The target is a tetratricopeptide repeat-containing protein from Bacteroidota.

Target sequence: MCKLKQTMKKFFILIILAFGSNNIQAQKTISLEAEGNLESPNPCECVELSKITNEHNPADILIGMGKCIEQKEFEKAAKLFAIAGVYGRYDSYRVKDKSAHQALLVLQQNILMNISEEDKKEMISSLDNLFVRGSEALRTVCQSIQEVGIPKYYPKYMIQHGIQAFIEKDGNGLIEDFNSEESWNLTLKNYLHCGE

Starting minibinder sequence: MLQLRVKGGILEPVFNAEVYLGAPERLKNILFGKEFTQPVELTQEQLEKLAEALRERLKEQGLDDKVEVVLDKDGDITVVPKQ

Co-folded model of the target and the binder:
Amino acid sequence: MCKLKQTMKKFFILIILAFGSNNIQAQKTISLEAEGNLESPNPCECVELSKITNEHNPADILIGMGKCIEQKEFEKAAKLFAIAGVYGRYDSYRVKDKSAHQALLVLQQNILMNISEEDKKEMISSLDNLFVRGSEALRTVCQSIQEVGIPKYYPKYMIQHGIQAFIEKDGNGLIEDFNSEESWNLTLKNYLHCGE
Amino acid sequence: MLQLRVKGGILEPVFNAEVYLGAPERLKNILFGKEFTQPVELTQEQLEKLAEALRERLKEQGLDDKVEVVLDKDGDITVVPKQ
Repeated sequence: MCKLKQTMKKFFILIILAFGSNNIQAQKTISLEAEGNLESPNPCECVELSKITNEHNPADILIGMGKCIEQKEFEKAAKLFAIAGVYGRYDSYRVKDKSAHQALLVLQQNILMNISEEDKKEMISSLDNLFVRGSEALRTVCQSIQEVGIPKYYPKYMIQHGIQAFIEKDGNGLIEDFNSEESWNLTLKNYLHCGE
Repeated sequence: MLQLRVKGGILEPVFNAEVYLGAPERLKNILFGKEFTQPVELTQEQLEKLAEALRERLKEQGLDDKVEVVLDKDGDITVVPKQ
């Protein structure tokens, strides 16, 4: 195999011109897309948290969350939301370009904006039930996420979401001297309150 | 897709909160985390590089005859018709 003939390796630009075909106005919101932006290389099905591995990035996991919502499995969806939230926050600690850090939020928005108001209410309720400080449900999720472990993937989905994907030509996009264990524990503590 | 708004040398996140309408207040803090929504101040060098990157992309799309990228002295980046 060797599939490298891709004309799409370059940056993609979608320029949103003014409304109306004959009424072009100055545009203050510019849309850009770099190759690999928000990419899901290993999209998940609607699975239990025990089937997630530390090679699944937040885009992979949030696709699985969306499938769970379609199947009305809102408790599974909330658990996938939780681990994707941990991974996205951990990635924000290691990705140098601050303009890229909203990638997790955009991924969540893309999934959630397409569901019905009824499903949104059910999802919000499931998140509210799970994110209860000190609850057994949250402690169990904390243990499961610790067992999955620190991300092994390269956070291309986030790095390619920032402006440095368009103006920086080299470097791997990660902070030097990054302490993965410290950031992992901090993320679990501050986001999920693990160990309480 | 990254949507950009650059005003006064500030890259502002473009985020639609309507998806989360109706969420209890404490969940909004879980959903919206401050680390995801902070504006990013760009240096003059970064502004110039971004404007040039936009010009290159417009040229690759064959649009450089139709529009131009303007970086003004206030740090605003806009795309305007060349007409």

Nothing here is measured: structures and outcomes are all computed predictions.

Step 1 makes two substitutions in the starting binder, L27N and Q61Y, and the result is predicted to bind far worse. L27, in the binder's first helix, rests against target I124, L127 and D128, while Q61, in the second, hydrogen-bonds to the backbone of target I13. The variant cannot be placed reliably, so its contacts are unknown. A polar asparagine plausibly suits the largely hydrophobic patch poorly, but the tyrosine may share the blame. The start remains the working design.

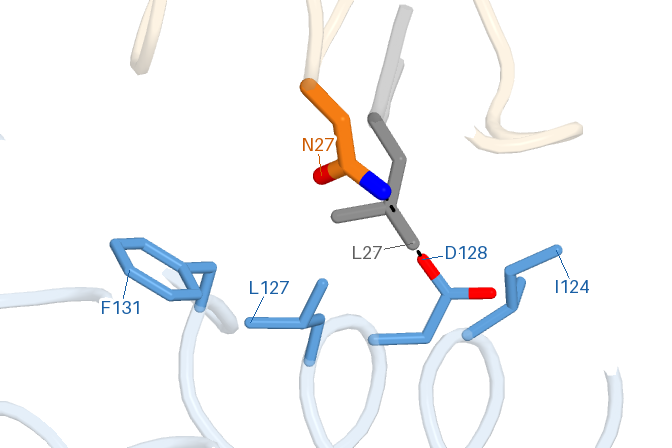
L27N beside target I124, L127, D128 and F131, with the old side chain in gray, the new one in orange and target residues in blue. Dashes in these pictures mark polar contacts in a single prediction; some don't hold up in repeat predictions, and the text doesn't count them.

Step 2, L4F in the binder's first strand, scores far above the working design. Both residues form a backbone hydrogen bond with target I30. Leucine packs only against target L32, whereas phenylalanine also reaches I30 and I163. Nearby, binder M1 gains target E33 and binder L2 gains I163, although binder V79 loses its contact with target I30. The larger ring appears to fill the hydrophobic space between the target's strand and the helix bearing I163. L4F is carried forward.

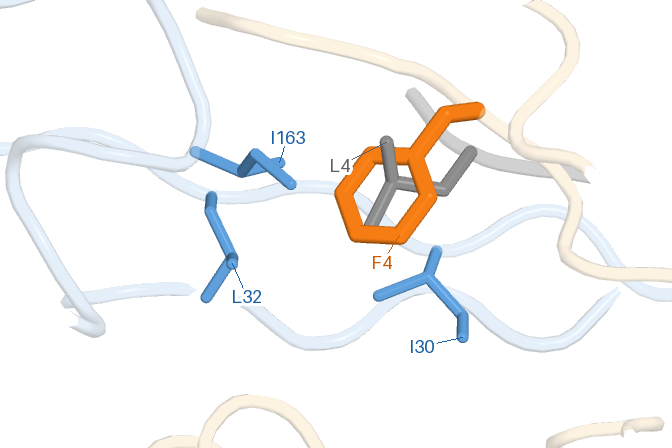
L4F among target I30, L32 and I163.

Step 3 puts K49R into the second helix and leaves the ranking about where it was. Lysine lies against target I167 and forms a salt bridge with E168. Arginine keeps the packing and the positive charge but not the bridge, which suggests that this ion pair matters little. K49 stays.

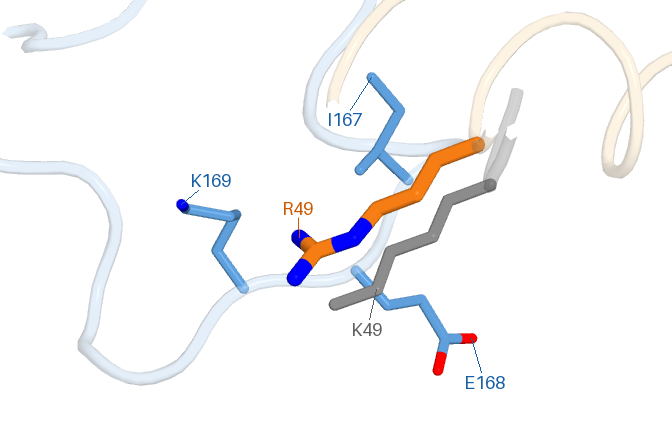
K49R near target I167, E168 and K169.

With L21K in a loop and V67K in the third strand, step 4 gives a better predicted binder. Position 21 only grazes target I124, whether it holds leucine or lysine. Position 67 goes from having no consistent contact to brushing target Q27. These contacts do not explain the gain, and neither lysine can be credited alone. Both join the working design.

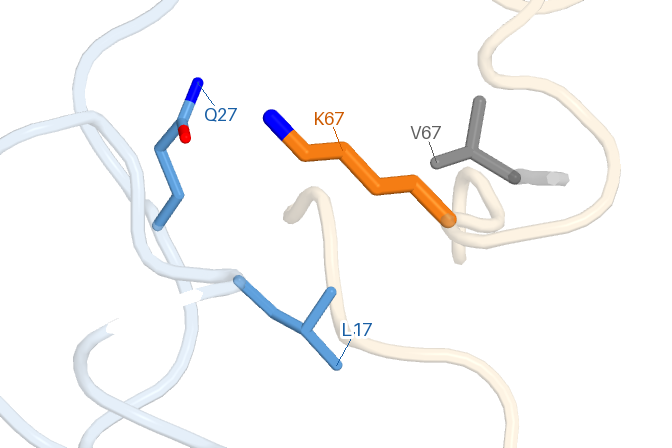
V67K with target L17 and Q27.

Step 5, F4E, is computed to be unfavorable. The ring's packing against target I30 and L32 disappears, along with the backbone bond to I30, and glutamate merely skims target T29. The binder shifts: its L2 loses the backbone bond to target L32 and the contacts with H161 and G162, while its V14 finds hydrogen bonds to target Q102 and Q109. A carboxylate is costly to bury among hydrophobic side chains, which probably unsettles the strand pairing. F4 is retained.

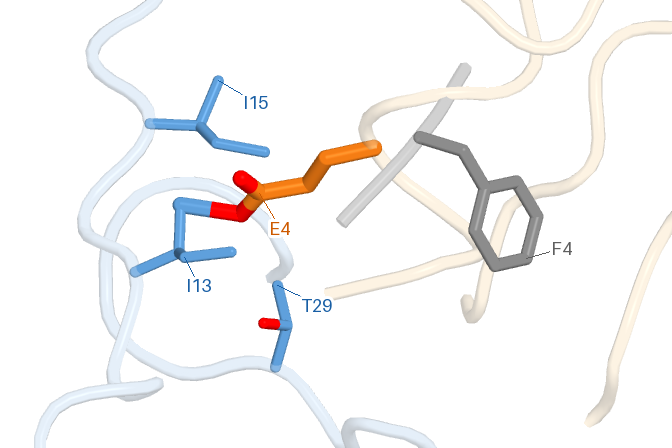
F4E, with the old binder laid onto the new pose, near target I13, I15 and T29.

In step 6, L2M in the first strand scores level with the working design. Methionine preserves leucine's backbone bond to target L32 and its packing against H161, G162 and I163, and adds a contact with S99. Another nonpolar side chain of similar size seems to do the same job. The working design keeps L2.

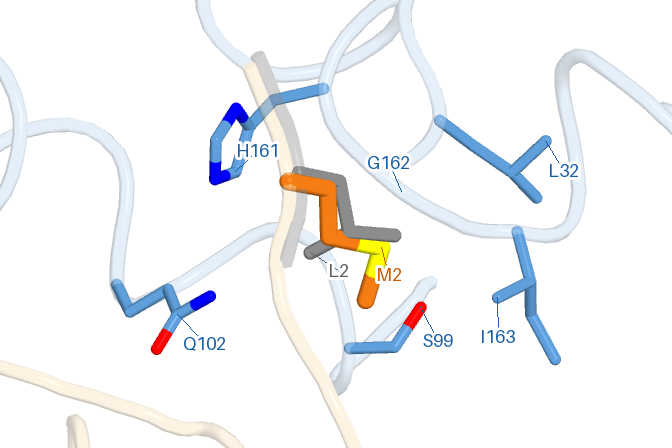
L2M beside target L32, S99, H161, G162 and I163.

Step 7 tries the loop substitution V19F, which is predicted to bind about equally well. Valine touches target Q109, L112 and M113. Phenylalanine holds on to L112 but trades the others for K120, M123, I124 and L127. The wider reach brings no evident advantage, and V19 remains.

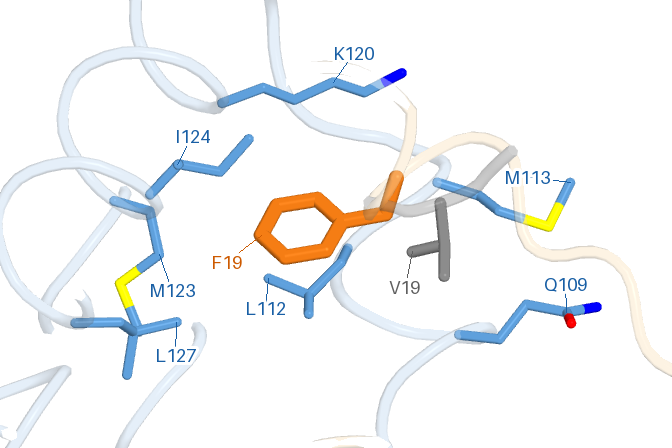
V19F amid target Q109, L112, M113, K120, M123, I124 and L127.

Step 8 combines L2A with Q46L and ranks far lower. Alanine loses the backbone bond to target L32 and the packing along H161 to I163, leaving only a faint touch on target I30. In the second helix, leucine hardly meets target I167, where glutamine had packed. The binder moves, and its F4 gives up both the bond to target I30 and the contact with L32. Alanine may be too small to hold the strand in place, though its effect cannot be separated from that of Q46L. Neither is kept.

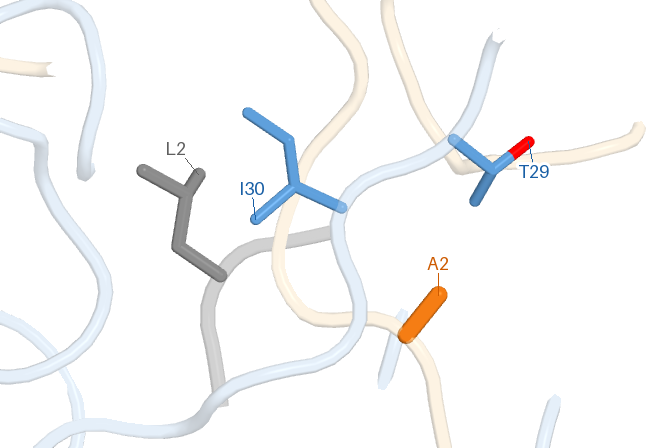
L2A, with the old binder superimposed on the new pose, near target T29 and I30.

The pair in step 9, V19W and R26N, is computed to be neutral. Tryptophan keeps target Q109 and L112, drops M113, reaches F81 and L127, and adds a backbone hydrogen bond to Q109. In the first helix, R26 has a salt bridge with target D128 and a hydrogen bond to the backbone of F131, whereas asparagine makes no lasting contact. A gain may be offsetting a loss, or both changes may be minor. The working design is unchanged.

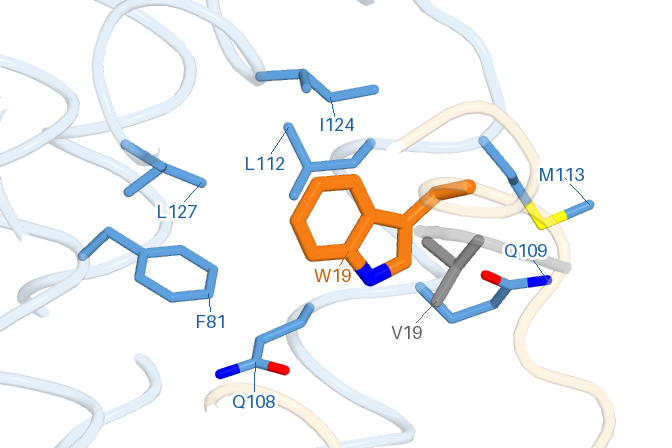
V19W with target F81, Q109, L112, M113 and L127.

Step 10, the loop substitution F36L, is predicted to bind better. Phenylalanine sits against target R89, S92 and H101. Leucine keeps R89 and H101, exchanges S92 for L105, and forms a backbone-to-backbone hydrogen bond with Q102, which binder P13 no longer touches. The smaller side chain may let the loop settle against the target helix closely enough for that bond to form. F36L enters the working design.

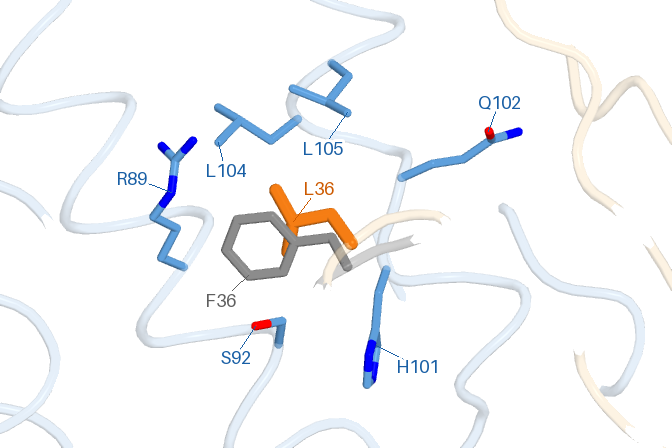
F36L beside target R89, S92, H101, Q102 and L105.

F4H and F15I together, in step 11, make a poorer predicted binder. Histidine retains the backbone bond to target I30 but swaps the packing against I30, L32 and I163 for a contact with Q102 and a hydrogen bond to the backbone of S99. Binder loop residue F15 lies against target L105 and Q109, while isoleucine finds no stable partner. Binder L2 also slips off target H161 and G162. Lost hydrophobic packing at either substituted position could account for the decline, and both substitutions are dropped.

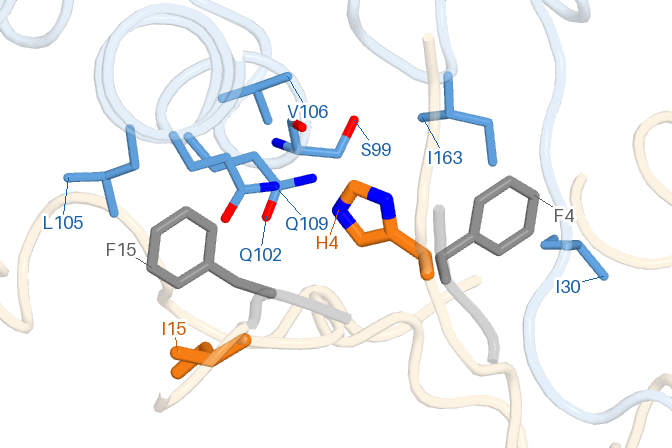
F4H and F15I with target I30, S99, Q102, L105, Q109 and I163.

Step 12, F4Y, scores below the working design. Tyrosine still bonds to and packs against target I30, but it leaves L32 and I163 and hydrogen-bonds to the backbones of S99 and H161. Binder L2 loses its backbone bond to target L32, and binder M1 parts from target S31 and E33. Accommodating the hydroxyl seems to draw the ring away from its nonpolar partners and loosen the end of the strand. F4 stays.

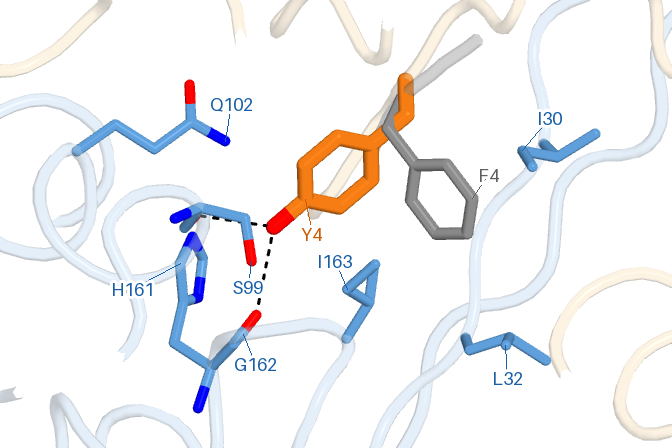
F4Y among target I30, L32, S99, H161 and I163.

Step 13 pairs L2I with V19G and ranks about the same. Isoleucine maintains the backbone bond to target L32 and the contact with H161, and packs against L32 and S99 in place of G162 and I163. Glycine gives up valine's packing against target Q109, L112 and M113 but makes a backbone hydrogen bond to Q109. Taken with the aromatic variants, this suggests that the side chain at position 19 matters little. Neither substitution is adopted.

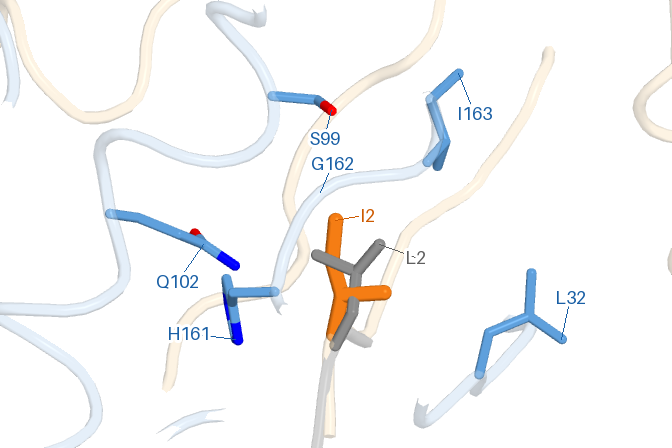
L2I beside target L32, S99, H161, G162 and I163.

In step 14, I30L in the binder's first helix makes no appreciable difference to predicted binding. Both isomers rest on target F131, and leucine also touches Y191. This aromatic surface apparently accepts either shape, and the binder keeps its isoleucine.

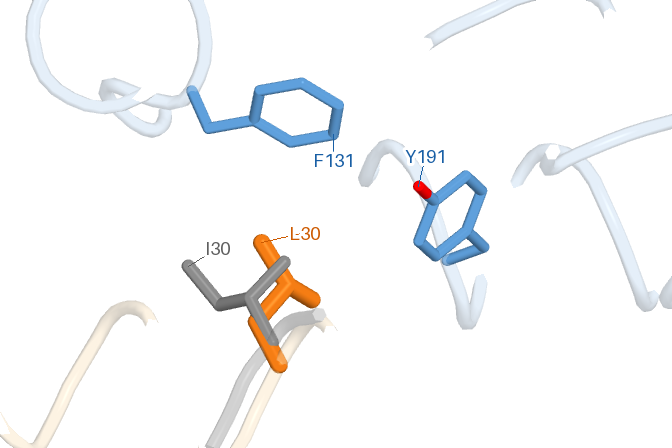
Binder I30L next to target F131 and Y191.

Step 15, A23V in the loop before the first helix, scores neither above nor below the working design to any clear degree. Valine meets target I124, as alanine does. Elsewhere, binder R26 gains a hydrogen bond to the backbone of target D128 and binder K49 a salt bridge with target E168, while binder Y20 loses target F81. The extra methyl groups find no new partner, and A23 is retained.

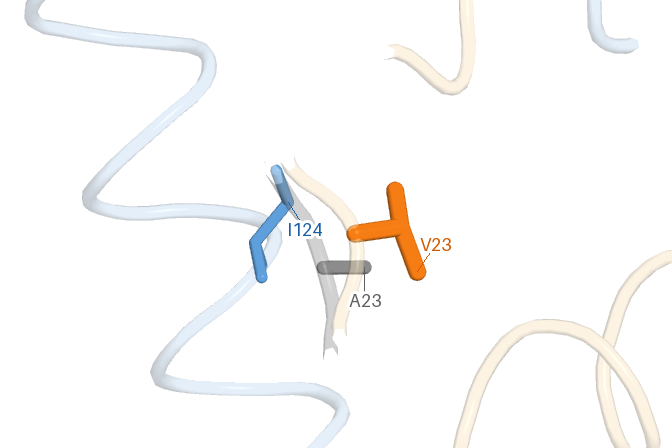
A23V against target I124.

The best design overall carries L4F, L21K, V67K and F36L. It ranks far higher than the start, and its interface is predicted with confidence.

Final sequence: MLQFRVKGGILEPVFNAEVYKGAPERLKNILFGKELTQPVELTQEQLEKLAEALRERLKEQGLDDKKEVVLDKDGDITVVPKQ

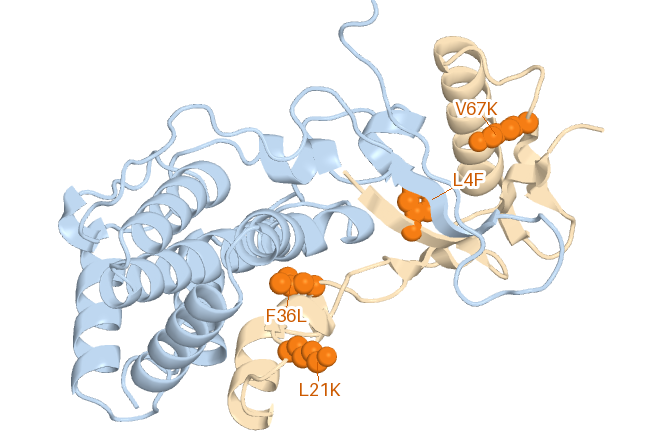
The final complex, with the target in pale blue, the binder in pale orange and the side chains that differ from the start as orange spheres.

The predictions favor a binder whose first strand pairs with the target backbone at I30 and L32, supported by nonpolar side chains. Binder position 4 is the clearest case: phenylalanine, spanning target I30, L32 and I163, ranks above leucine, tyrosine and glutamate, and above histidine tested alongside F15I. Position 2 accepts leucine, methionine or isoleucine near target H161. At position 36, leucine is preferred to phenylalanine beside target R89, H101 and L105. The lysines at 21 and 67 are favored as a pair, for reasons the contacts leave open.

It is prudent to keep binder L27 against target L127 and binder F15 against target L105, although the evidence for each comes from a double substitution. The variants tried at binder positions 19, 23, 30 and 49 change little, so extra bulk or contacts there promise no predicted gain. The changes to avoid are charged or polar groups at position 4 and, less certainly, a very small side chain at position 2 or a polar one at position 27.